Designing a minibinder for a ribbon-helix-helix protein

Our starting design is a 93-residue minibinder that lays its first two helices against a mostly helical surface of a ribbon-helix-helix domain-containing protein from Gammaproteobacteria. Every structure and binding effect here comes from computation rather than measurement.

Target sequence: MMLKRYLEQRHIDLDSGRSCLALEREYWQALEVLAYEDGWNNWRDFFYMRVLPDKPEDISLASHVRKMVTVFLFDEFDERRSSVGTVTHFQ

Starting design: SEEEEMEELAKVTYLLYAKFAREKKANGGKTSVSKKKVRALHAFIKMILENLPSQLNELYSEGLLSDEDVELIKAGGAQAPKDAEEAAAEAQQ

The predicted pose of the binder on its target:
Amino acid sequence: MMLKRYLEQRHIDLDSGRSCLALEREYWQALEVLAYEDGWNNWRDFFYMRVLPDKPEDISLASHVRKMVTVFLFDEFDERRSSVGTVTHFQ
Amino acid sequence: SEEEEMEELAKVTYLLYAKFAREKKANGGKTSVSKKKVRALHAFIKMILENLPSQLNELYSEGLLSDEDVELIKAGGAQAPKDAEEAAAEAQQ
């Protein structure tokens, strides 16, 4: 059975050097939307400033990015949440 | 493993989408989430449904999703554009 999952690769600059990150196309598209909605010029600035810094040492970069994009996609940016701040309920 | 992580993330995604869809329905079809972000959510849930459908069935069998939740999730995937290239082409006509 053929899966509809398409992996795309993009280069990422890490402290350890340049790395190649493969994610499903929908994750890359989501990063661009999230960056735009959060006021960034491009997805790389959003990625380096909002996604990468919170990575725990014990999980892969791909796993971390997938989790963060998922959380951000469902994090609503309405006035109630903006004025109070977002409280994490994923314990 | 990465597979186990993706399966768990799929379950989280189904639960989060169901909550979003229920709230939108309760609010007369209105949401504060932008149209661009809603399109991203629909494409995202479609990808999860196509690649990780067993996690939906598991949540349903465990009683964590109602019949309506499952229908809302499937309807969300059905609203996704076929792909970004087709959506861009339509917008440029």
């Amino acid at each position: 059975m053929m899966l509809k999952r398409y992996l795309e690769q993009r280069h990422i600059d890490l402290d350890s050097g340049r790395s190649c990150l493969a994610l499903e196309r929908e994750y890359w598209q989501a990063l661009e939307v999230l960056a735009y909605e959060d006021g960034w010029n491009n997805w790389r600035d959003f990625f380096y400033m909002r996604v990468l810094p919170d990575k725990p040492e014990d999980i892969s970069l791909a796993s971390h990015v997938r989790k963060m994009v998922t959380v951000f996609l469902f994090d609503e940016f309405d006035e109630r949440r903006s004025s109070v701040g977002t409280v994490t309920h994923f314990q | 493993s990465e597979e186990e992580e993706m399966e768990e993330l799929a379950k989280v995604t189904y639960l989060l989408y169901a909550k979003f869809a229920r709230e939108k329905k309760a609010n007369g079809g209105k949401t504060s989430v932008s149209k661009k972000k809603v399109r991203a959510l629909h494409a995202f849930i479609k990808m999860i449904l196509e690649n990780l459908p067993s996690q939906l069935n598991e949540l349903y069998s465990e009683g964590l999703l109602s019949d309506e939740d499952v229908e809302l999730i499937k309807a969300g995937g059905a609203q996704a554009p076929k792909d970004a290239e087709e959506a861009a082409a339509e917008a440029q006509q």

On the binder's first helix, Glu2 forms a salt bridge with target Arg66, Leu9 rests against target Arg66, Lys67 and Thr70, and Thr13, Leu16 and Tyr17 gather around target Phe74. On its second, Ala40 meets target Val33, Leu41 meets target Leu73 and Phe74, and Phe44 touches target Tyr27, Thr70 and Leu73. We mutate only the binder, comparing each mutant with the baseline, the best design so far.

1. If I change tyrosine 17 to glutamate and alanine 40 to glutamate, does binding go down? Yes, predicted binding drops sharply. The original side chains touch target Phe74 and Val33, respectively, while the mutant cannot be placed reliably. Burying charge against those nonpolar residues is probably costly, though we cannot blame either mutation alone.

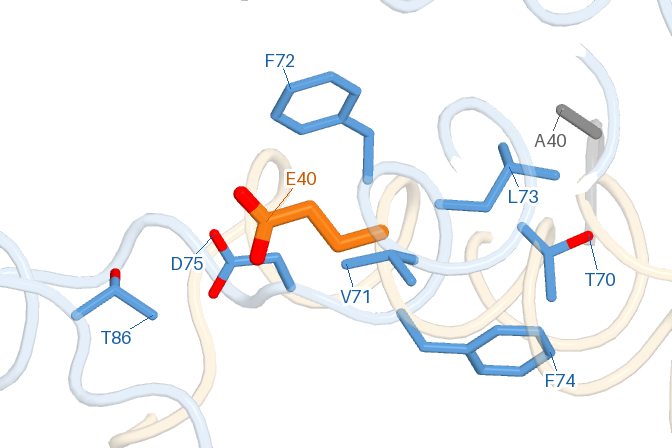
Alanine 40 to glutamate, overlaid on the baseline pose near target Leu73 and Phe74, with the old side chain gray, the new one orange and target residues blue. Throughout, dashed lines are the polar contacts of just the one model drawn; the text counts only contacts that most of the models share.

2. Would a mutant with leucine 41 to methionine beat the baseline? Most likely, yes: it is predicted to bind better, and we keep it. Both side chains reach from the second helix to target Leu73 and Phe74, so flexible, unbranched methionine may simply fit that patch more comfortably, even though binder Phe44 loses touch with target Thr70.

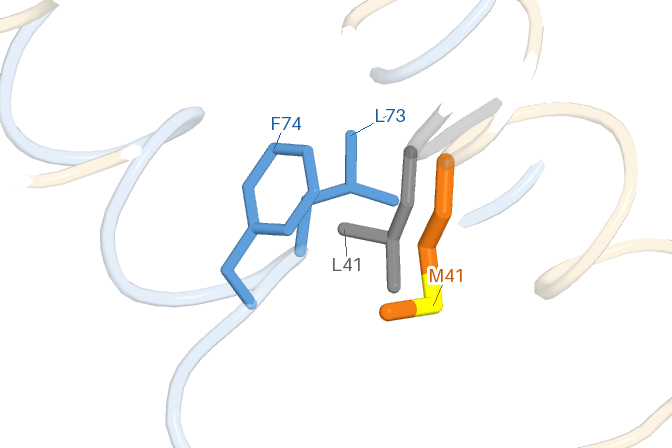
Leucine 41 to methionine, beside target Leu73 and Phe74.

3. Suppose the baseline acquires serine 32 to histidine and alanine 84 to aspartate: which way does binding move? Probably nowhere; the prediction stays flat. Loop position 32 has no stable contact either way. Asp84, on the fifth helix, gains a salt bridge with target Arg25, but an ion pair may barely repay the cost of shedding water.

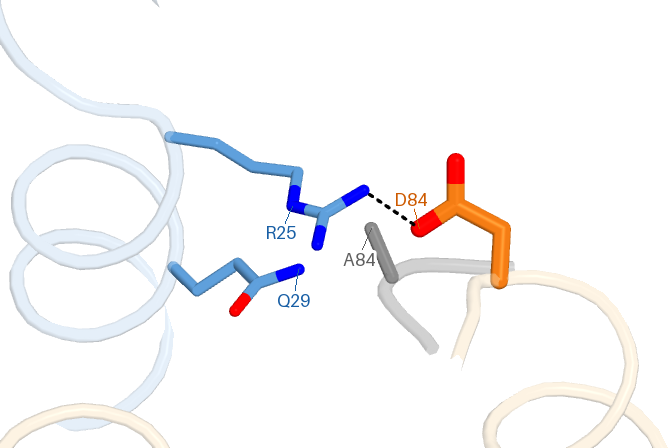
Alanine 84 to aspartate, with target Arg25 and Gln29.

4. So if I mutate lysine 19 to asparagine, does binding fall? No, it is predicted to hold steady. This first-helix lysine only grazes target Glu76, and asparagine makes no lasting contact, so there seems little to lose. A salt bridge from binder Glu2 to target Arg5 also disappears without evident cost.

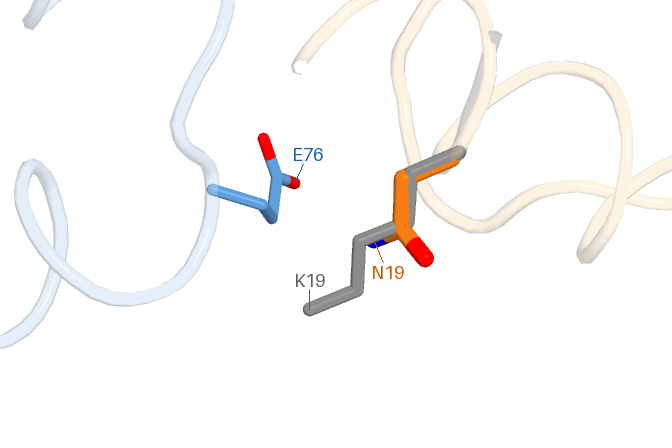
Lysine 19 to asparagine, near target Glu76.

5. If we built phenylalanine 44 to tryptophan, would it outdo the baseline? Probably not; its predicted binding falls far short. Phenylalanine lies against target Glu26, Tyr27, Leu73 and Phe74, while tryptophan meets target Tyr27, Ala30, Val69, Thr70 and Leu73. The larger ring finds plenty to touch, but it may crowd the space between the second helix and the target.

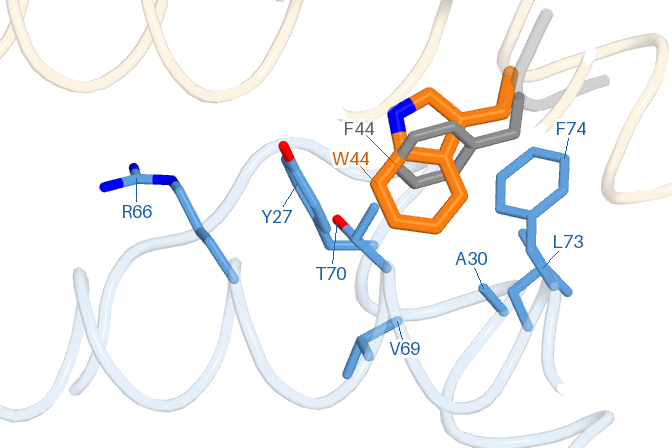
Phenylalanine 44 to tryptophan, among target Tyr27, Ala30, Val69, Thr70 and Leu73.

6. Where does binding go if the baseline takes on alanine 40 to tryptophan? Steeply downward, by prediction. Tryptophan keeps alanine's contact with target Val33 and adds target Gln29, while binder Glu2 loses its salt bridge to target Arg5. Since that bridge seems dispensable, the likelier explanation is that bulk here stops the second helix from sitting close.

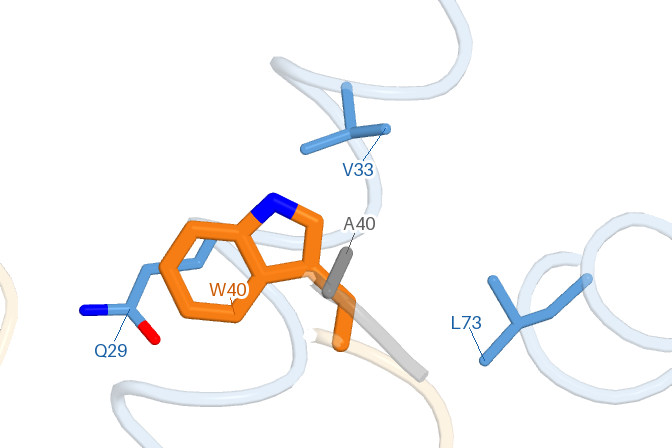
Alanine 40 to tryptophan, with target Gln29, Val33 and Leu73.

7. If I introduce methionine 47 to histidine and asparagine 51 to tryptophan, does binding weaken? Yes, it is predicted to drop. Further along the second helix, His47 gives up methionine's contact with target Tyr27, touches target Glu24 and hydrogen-bonds to target Glu26. Trp51 leans on target Arg5 but lacks asparagine's hydrogen bond to the backbone of target Lys4. Either loss could matter.

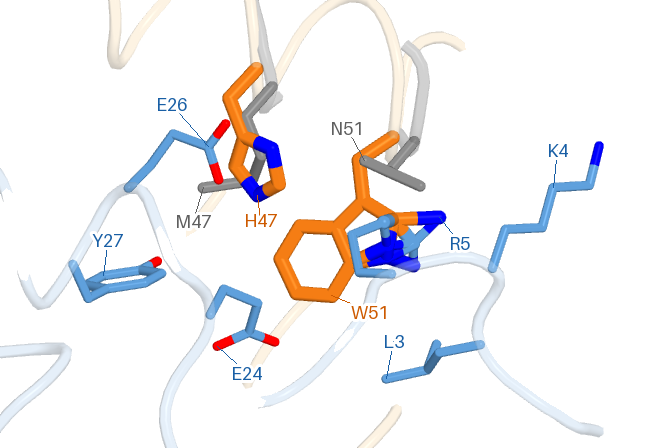
Methionine 47 to histidine and asparagine 51 to tryptophan, with target Lys4, Arg5, Glu24, Glu26 and Tyr27.

8. Would serine 34 to proline give a tighter binder than the baseline? Probably not; they are predicted to be even. This loop residue trades a hydrogen bond with target Glu37 for packing against the same residue, which suggests the bond is replaceable.

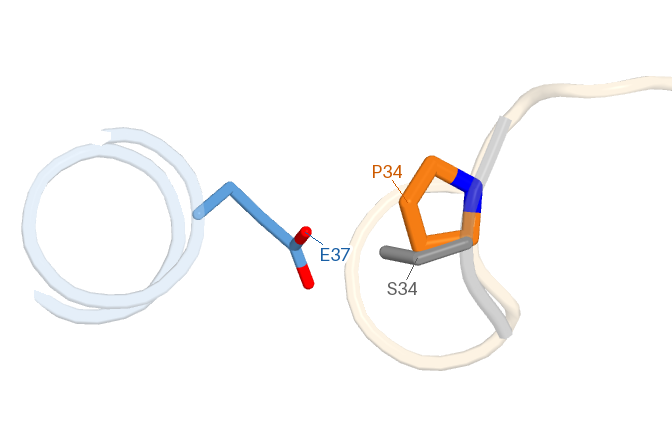
Serine 34 to proline, beside target Glu37.

9. Imagine glutamate 3 to phenylalanine together with lysine 19 to asparagine: which direction does binding take? Neither, according to the prediction. Position 3 loses a faint touch on target Met1. Asn19 this time hydrogen-bonds to the backbone of target Phe77 in place of lysine's brush with target Glu76, yet neither mutant carrying it comes out ahead.

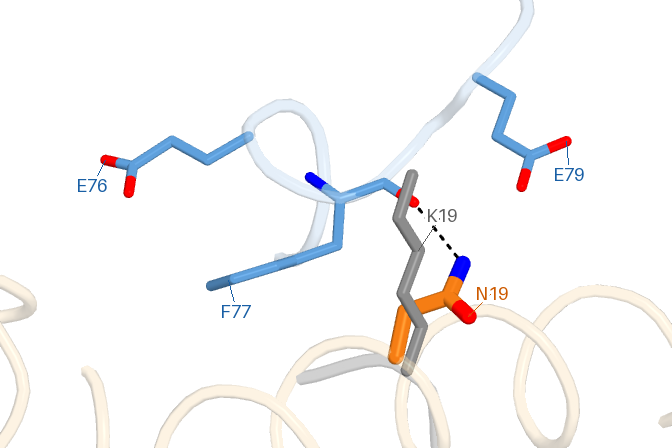
Lysine 19 to asparagine, with target Glu76, Phe77 and Glu79.

10. Do I lose binding by changing glutamine 93 to glutamate? No, computed binding stays about the same. The binder's last residue makes no steady contact in either form, so the new charge has no lasting partner on the target.

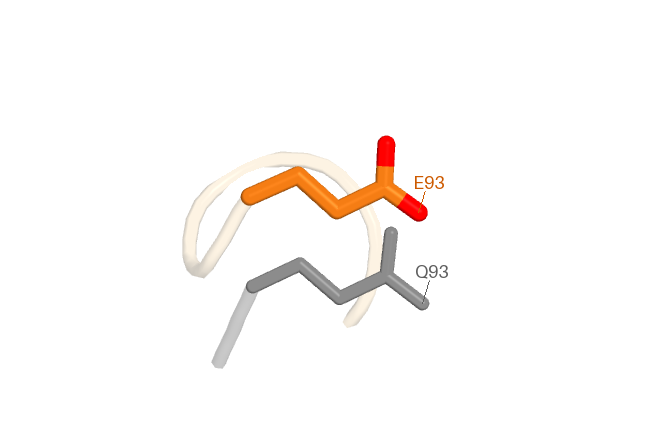
Glutamine 93 to glutamate, with no target residue near enough to draw.

11. Assuming we made valine 12 to glutamate plus lysine 36 to arginine, would that beat the baseline? Most likely, yes; predicted binding improves, and both mutations carry forward. Valine has no steady partner, whereas Glu12 reaches from the first helix to form a salt bridge with target Lys67. Arg36 lies against target Val33 and Tyr36, as lysine does. Other contacts shift too: binder Met6 gains target Tyr27, and binder Ala40 moves from target Val33 to Leu73. The new charge pair is a tempting explanation, but neither mutation is tested alone.

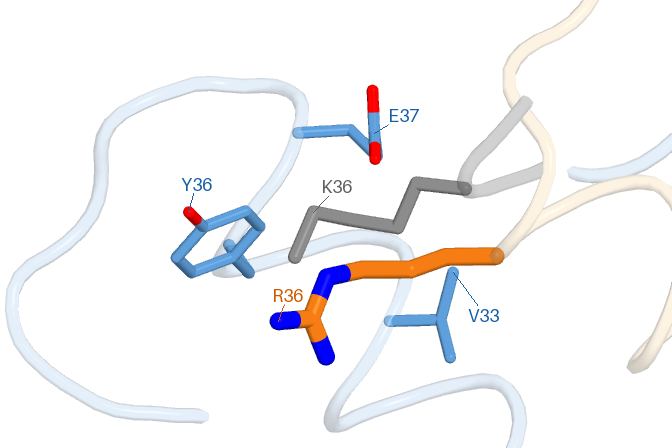
Lysine 36 to arginine, with target Val33, Tyr36 and Glu37.

12. If this baseline acquires glutamate 5 to glutamine, how does binding respond? It is expected to stay flat. Both first-helix side chains touch target Ile59 and hydrogen-bond to target Ser63, a job that a neutral amide can apparently do as well as a carboxylate.

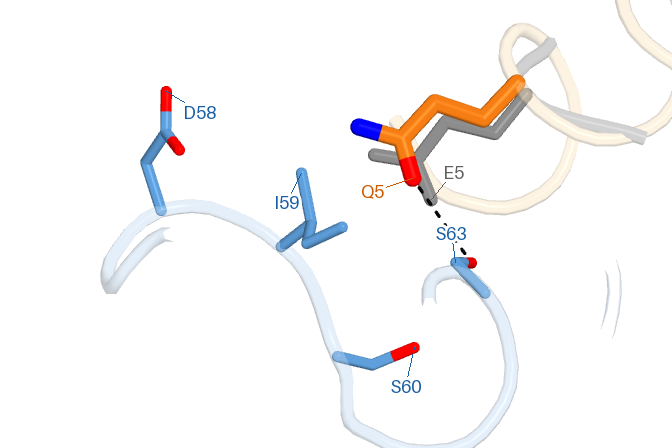
Glutamate 5 to glutamine, near target Ile59 and Ser63.

13. So if I change phenylalanine 44 to leucine, does binding go down? No, predicted binding goes up, and this becomes the baseline. Phenylalanine here touches target Glu26, Tyr27, Ala30, Val69, Thr70 and Leu73, of which leucine keeps only Tyr27. However, binder Ala40, Met47 and Asn51 gain contacts with target Ala30, Arg5 and Leu3, respectively. A smaller nonpolar side chain may let the whole helix settle, which would also fit tryptophan's poor showing.

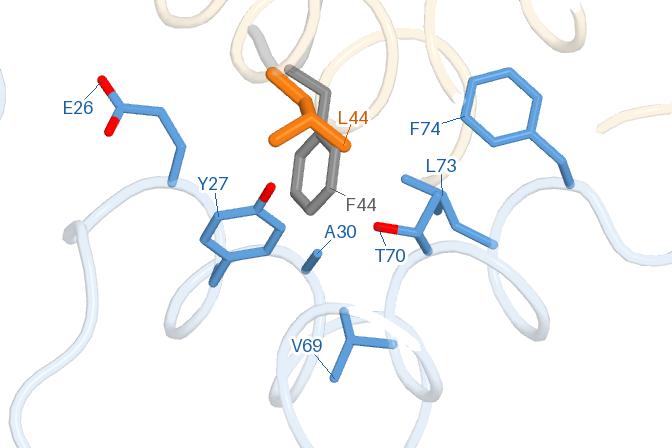
Phenylalanine 44 to leucine, among target Tyr27, Ala30, Thr70 and Leu73.

14. Would glutamate 2 to asparagine with glutamine 92 to leucine surpass the baseline? Probably not; the prediction puts them level. Asn2 hydrogen-bonds to target Ser60 and Ser63, which glutamate only skims, while position 92 finds no stable partner either way. The new bonds may merely replace bonds to water.

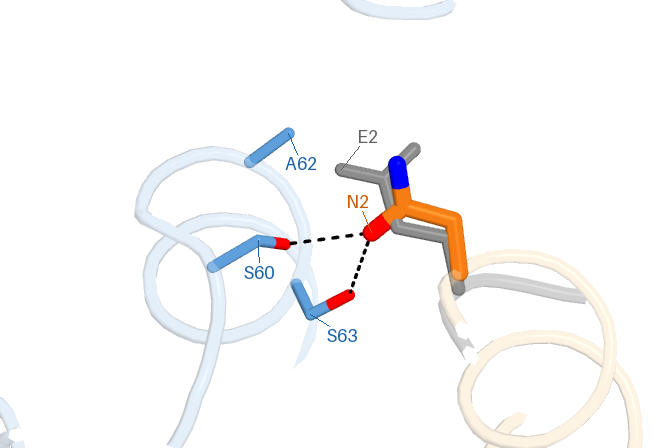
Glutamate 2 to asparagine, with target Ser60, Ala62 and Ser63.

15. Suppose we take leucine 44 to aspartate: where does binding head? Far downward, the prediction says. Leucine rests on target Tyr27, while the mutant has no dependable docked arrangement. A short, charged side chain probably cannot pay for leaving water in this largely nonpolar spot.

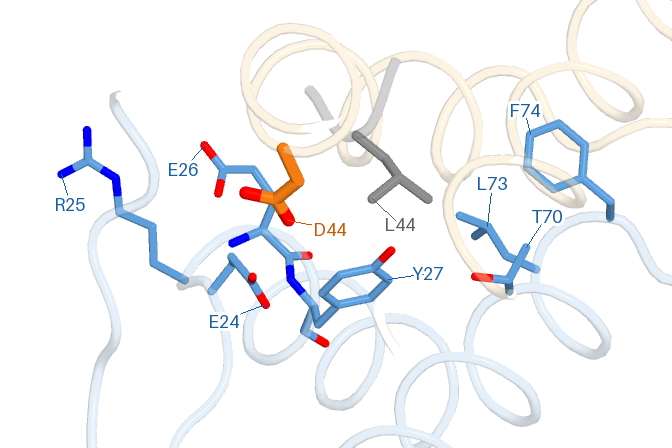
Leucine 44 to aspartate, overlaid on the baseline pose near target Glu26, Tyr27 and Leu73.

16. If I introduce glutamate 3 to glutamine, does binding suffer? No, modelled binding holds. Neither side chain engages the target steadily from the start of the first helix. Binder Met47 and Asn51 lose packing against target Arg5 and Lys4, respectively, with no clear penalty.

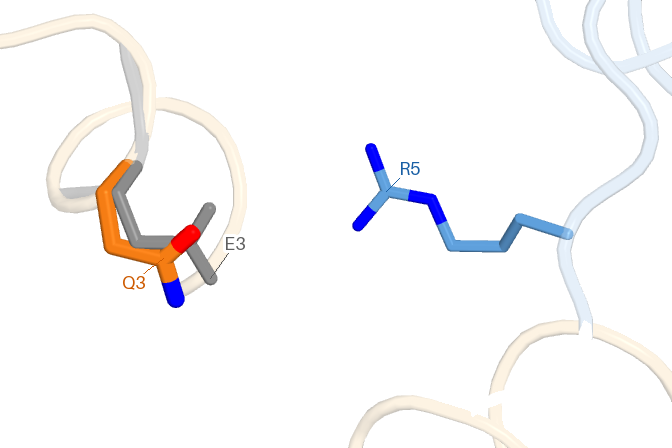
Glutamate 3 to glutamine, with target Arg5.

17. Would a mutant with asparagine 51 to histidine bind better than the baseline? Probably not; we expect a tie. Asparagine nestles against target Leu3, Lys4 and Arg5 and hydrogen-bonds to the backbone of the latter two, whereas histidine keeps only the Leu3 contact. The contacts do not explain why this costs so little.

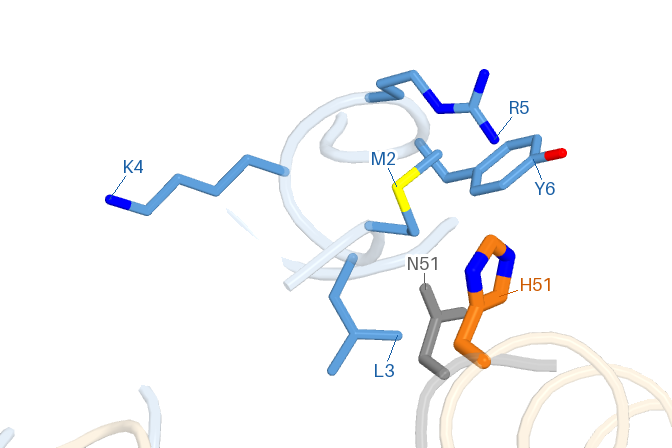
Asparagine 51 to histidine, beside target Leu3, Lys4 and Arg5.

18. And if the baseline acquires leucine 16 to glycine, which way does binding move? Probably nowhere; it is computed to stay about level. Leucine touches target Phe74 and Asp78, while glycine scarcely reaches Phe74. Binder Thr13 picks up contact with that ring, which may compensate.

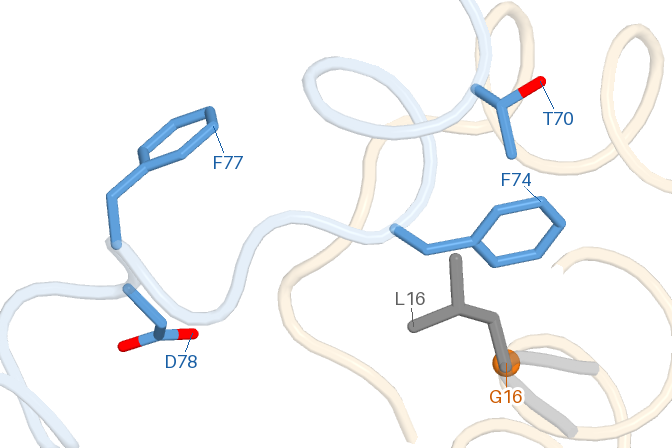
Leucine 16 to glycine, near target Phe74 and Asp78.

The best design overall is mutant 13, which is predicted to bind far better than the start. It carries valine 12 to glutamate, lysine 36 to arginine, leucine 41 to methionine and phenylalanine 44 to leucine.

Final design: SEEEEMEELAKETYLLYAKFAREKKANGGKTSVSKRKVRAMHALIKMILENLPSQLNELYSEGLLSDEDVELIKAGGAQAPKDAEEAAAEAQQ

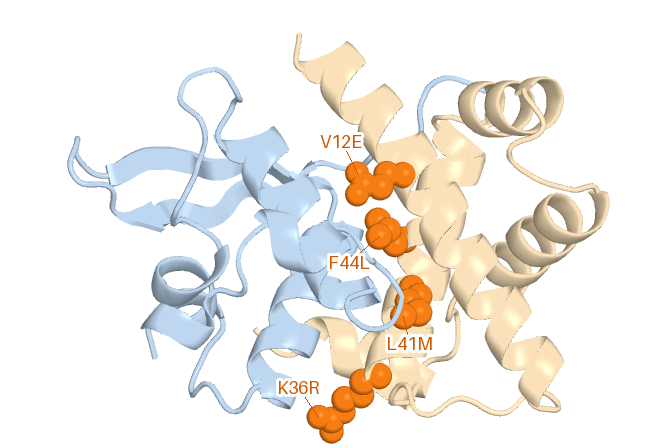
The final complex, with the target pale blue, the binder pale orange and side chains that differ from the start as orange spheres.

So what does this target want from a binder? The predictions favor a second helix with modestly sized nonpolar side chains: alanine at 40 against target Ala30 and Leu73, methionine at 41 against target Leu73 and Phe74, and leucine at 44 against target Tyr27. Around that core, they favor the combination of glutamate at 12, pairing with target Lys67 and Arg80, and arginine at 36, lying on target Val33 and hydrogen-bonding to target Tyr36. Binder Leu9, Tyr17 and Met47 supply further packing, although none is tested alone.

The predictions tolerate the substitutions tried at the binder's ends, in its loop at 32 and 34, and at 5, 16 and 19, as well as histidine at 51, and an extra polar contact at these sites brings no clear gain. They disfavor tryptophan at 40 or 44, aspartate at 44, glutamates at 17 and 40 together, and histidine at 47 paired with tryptophan at 51. In the core, they appear to reward a side chain that fits over one that simply touches more of the target.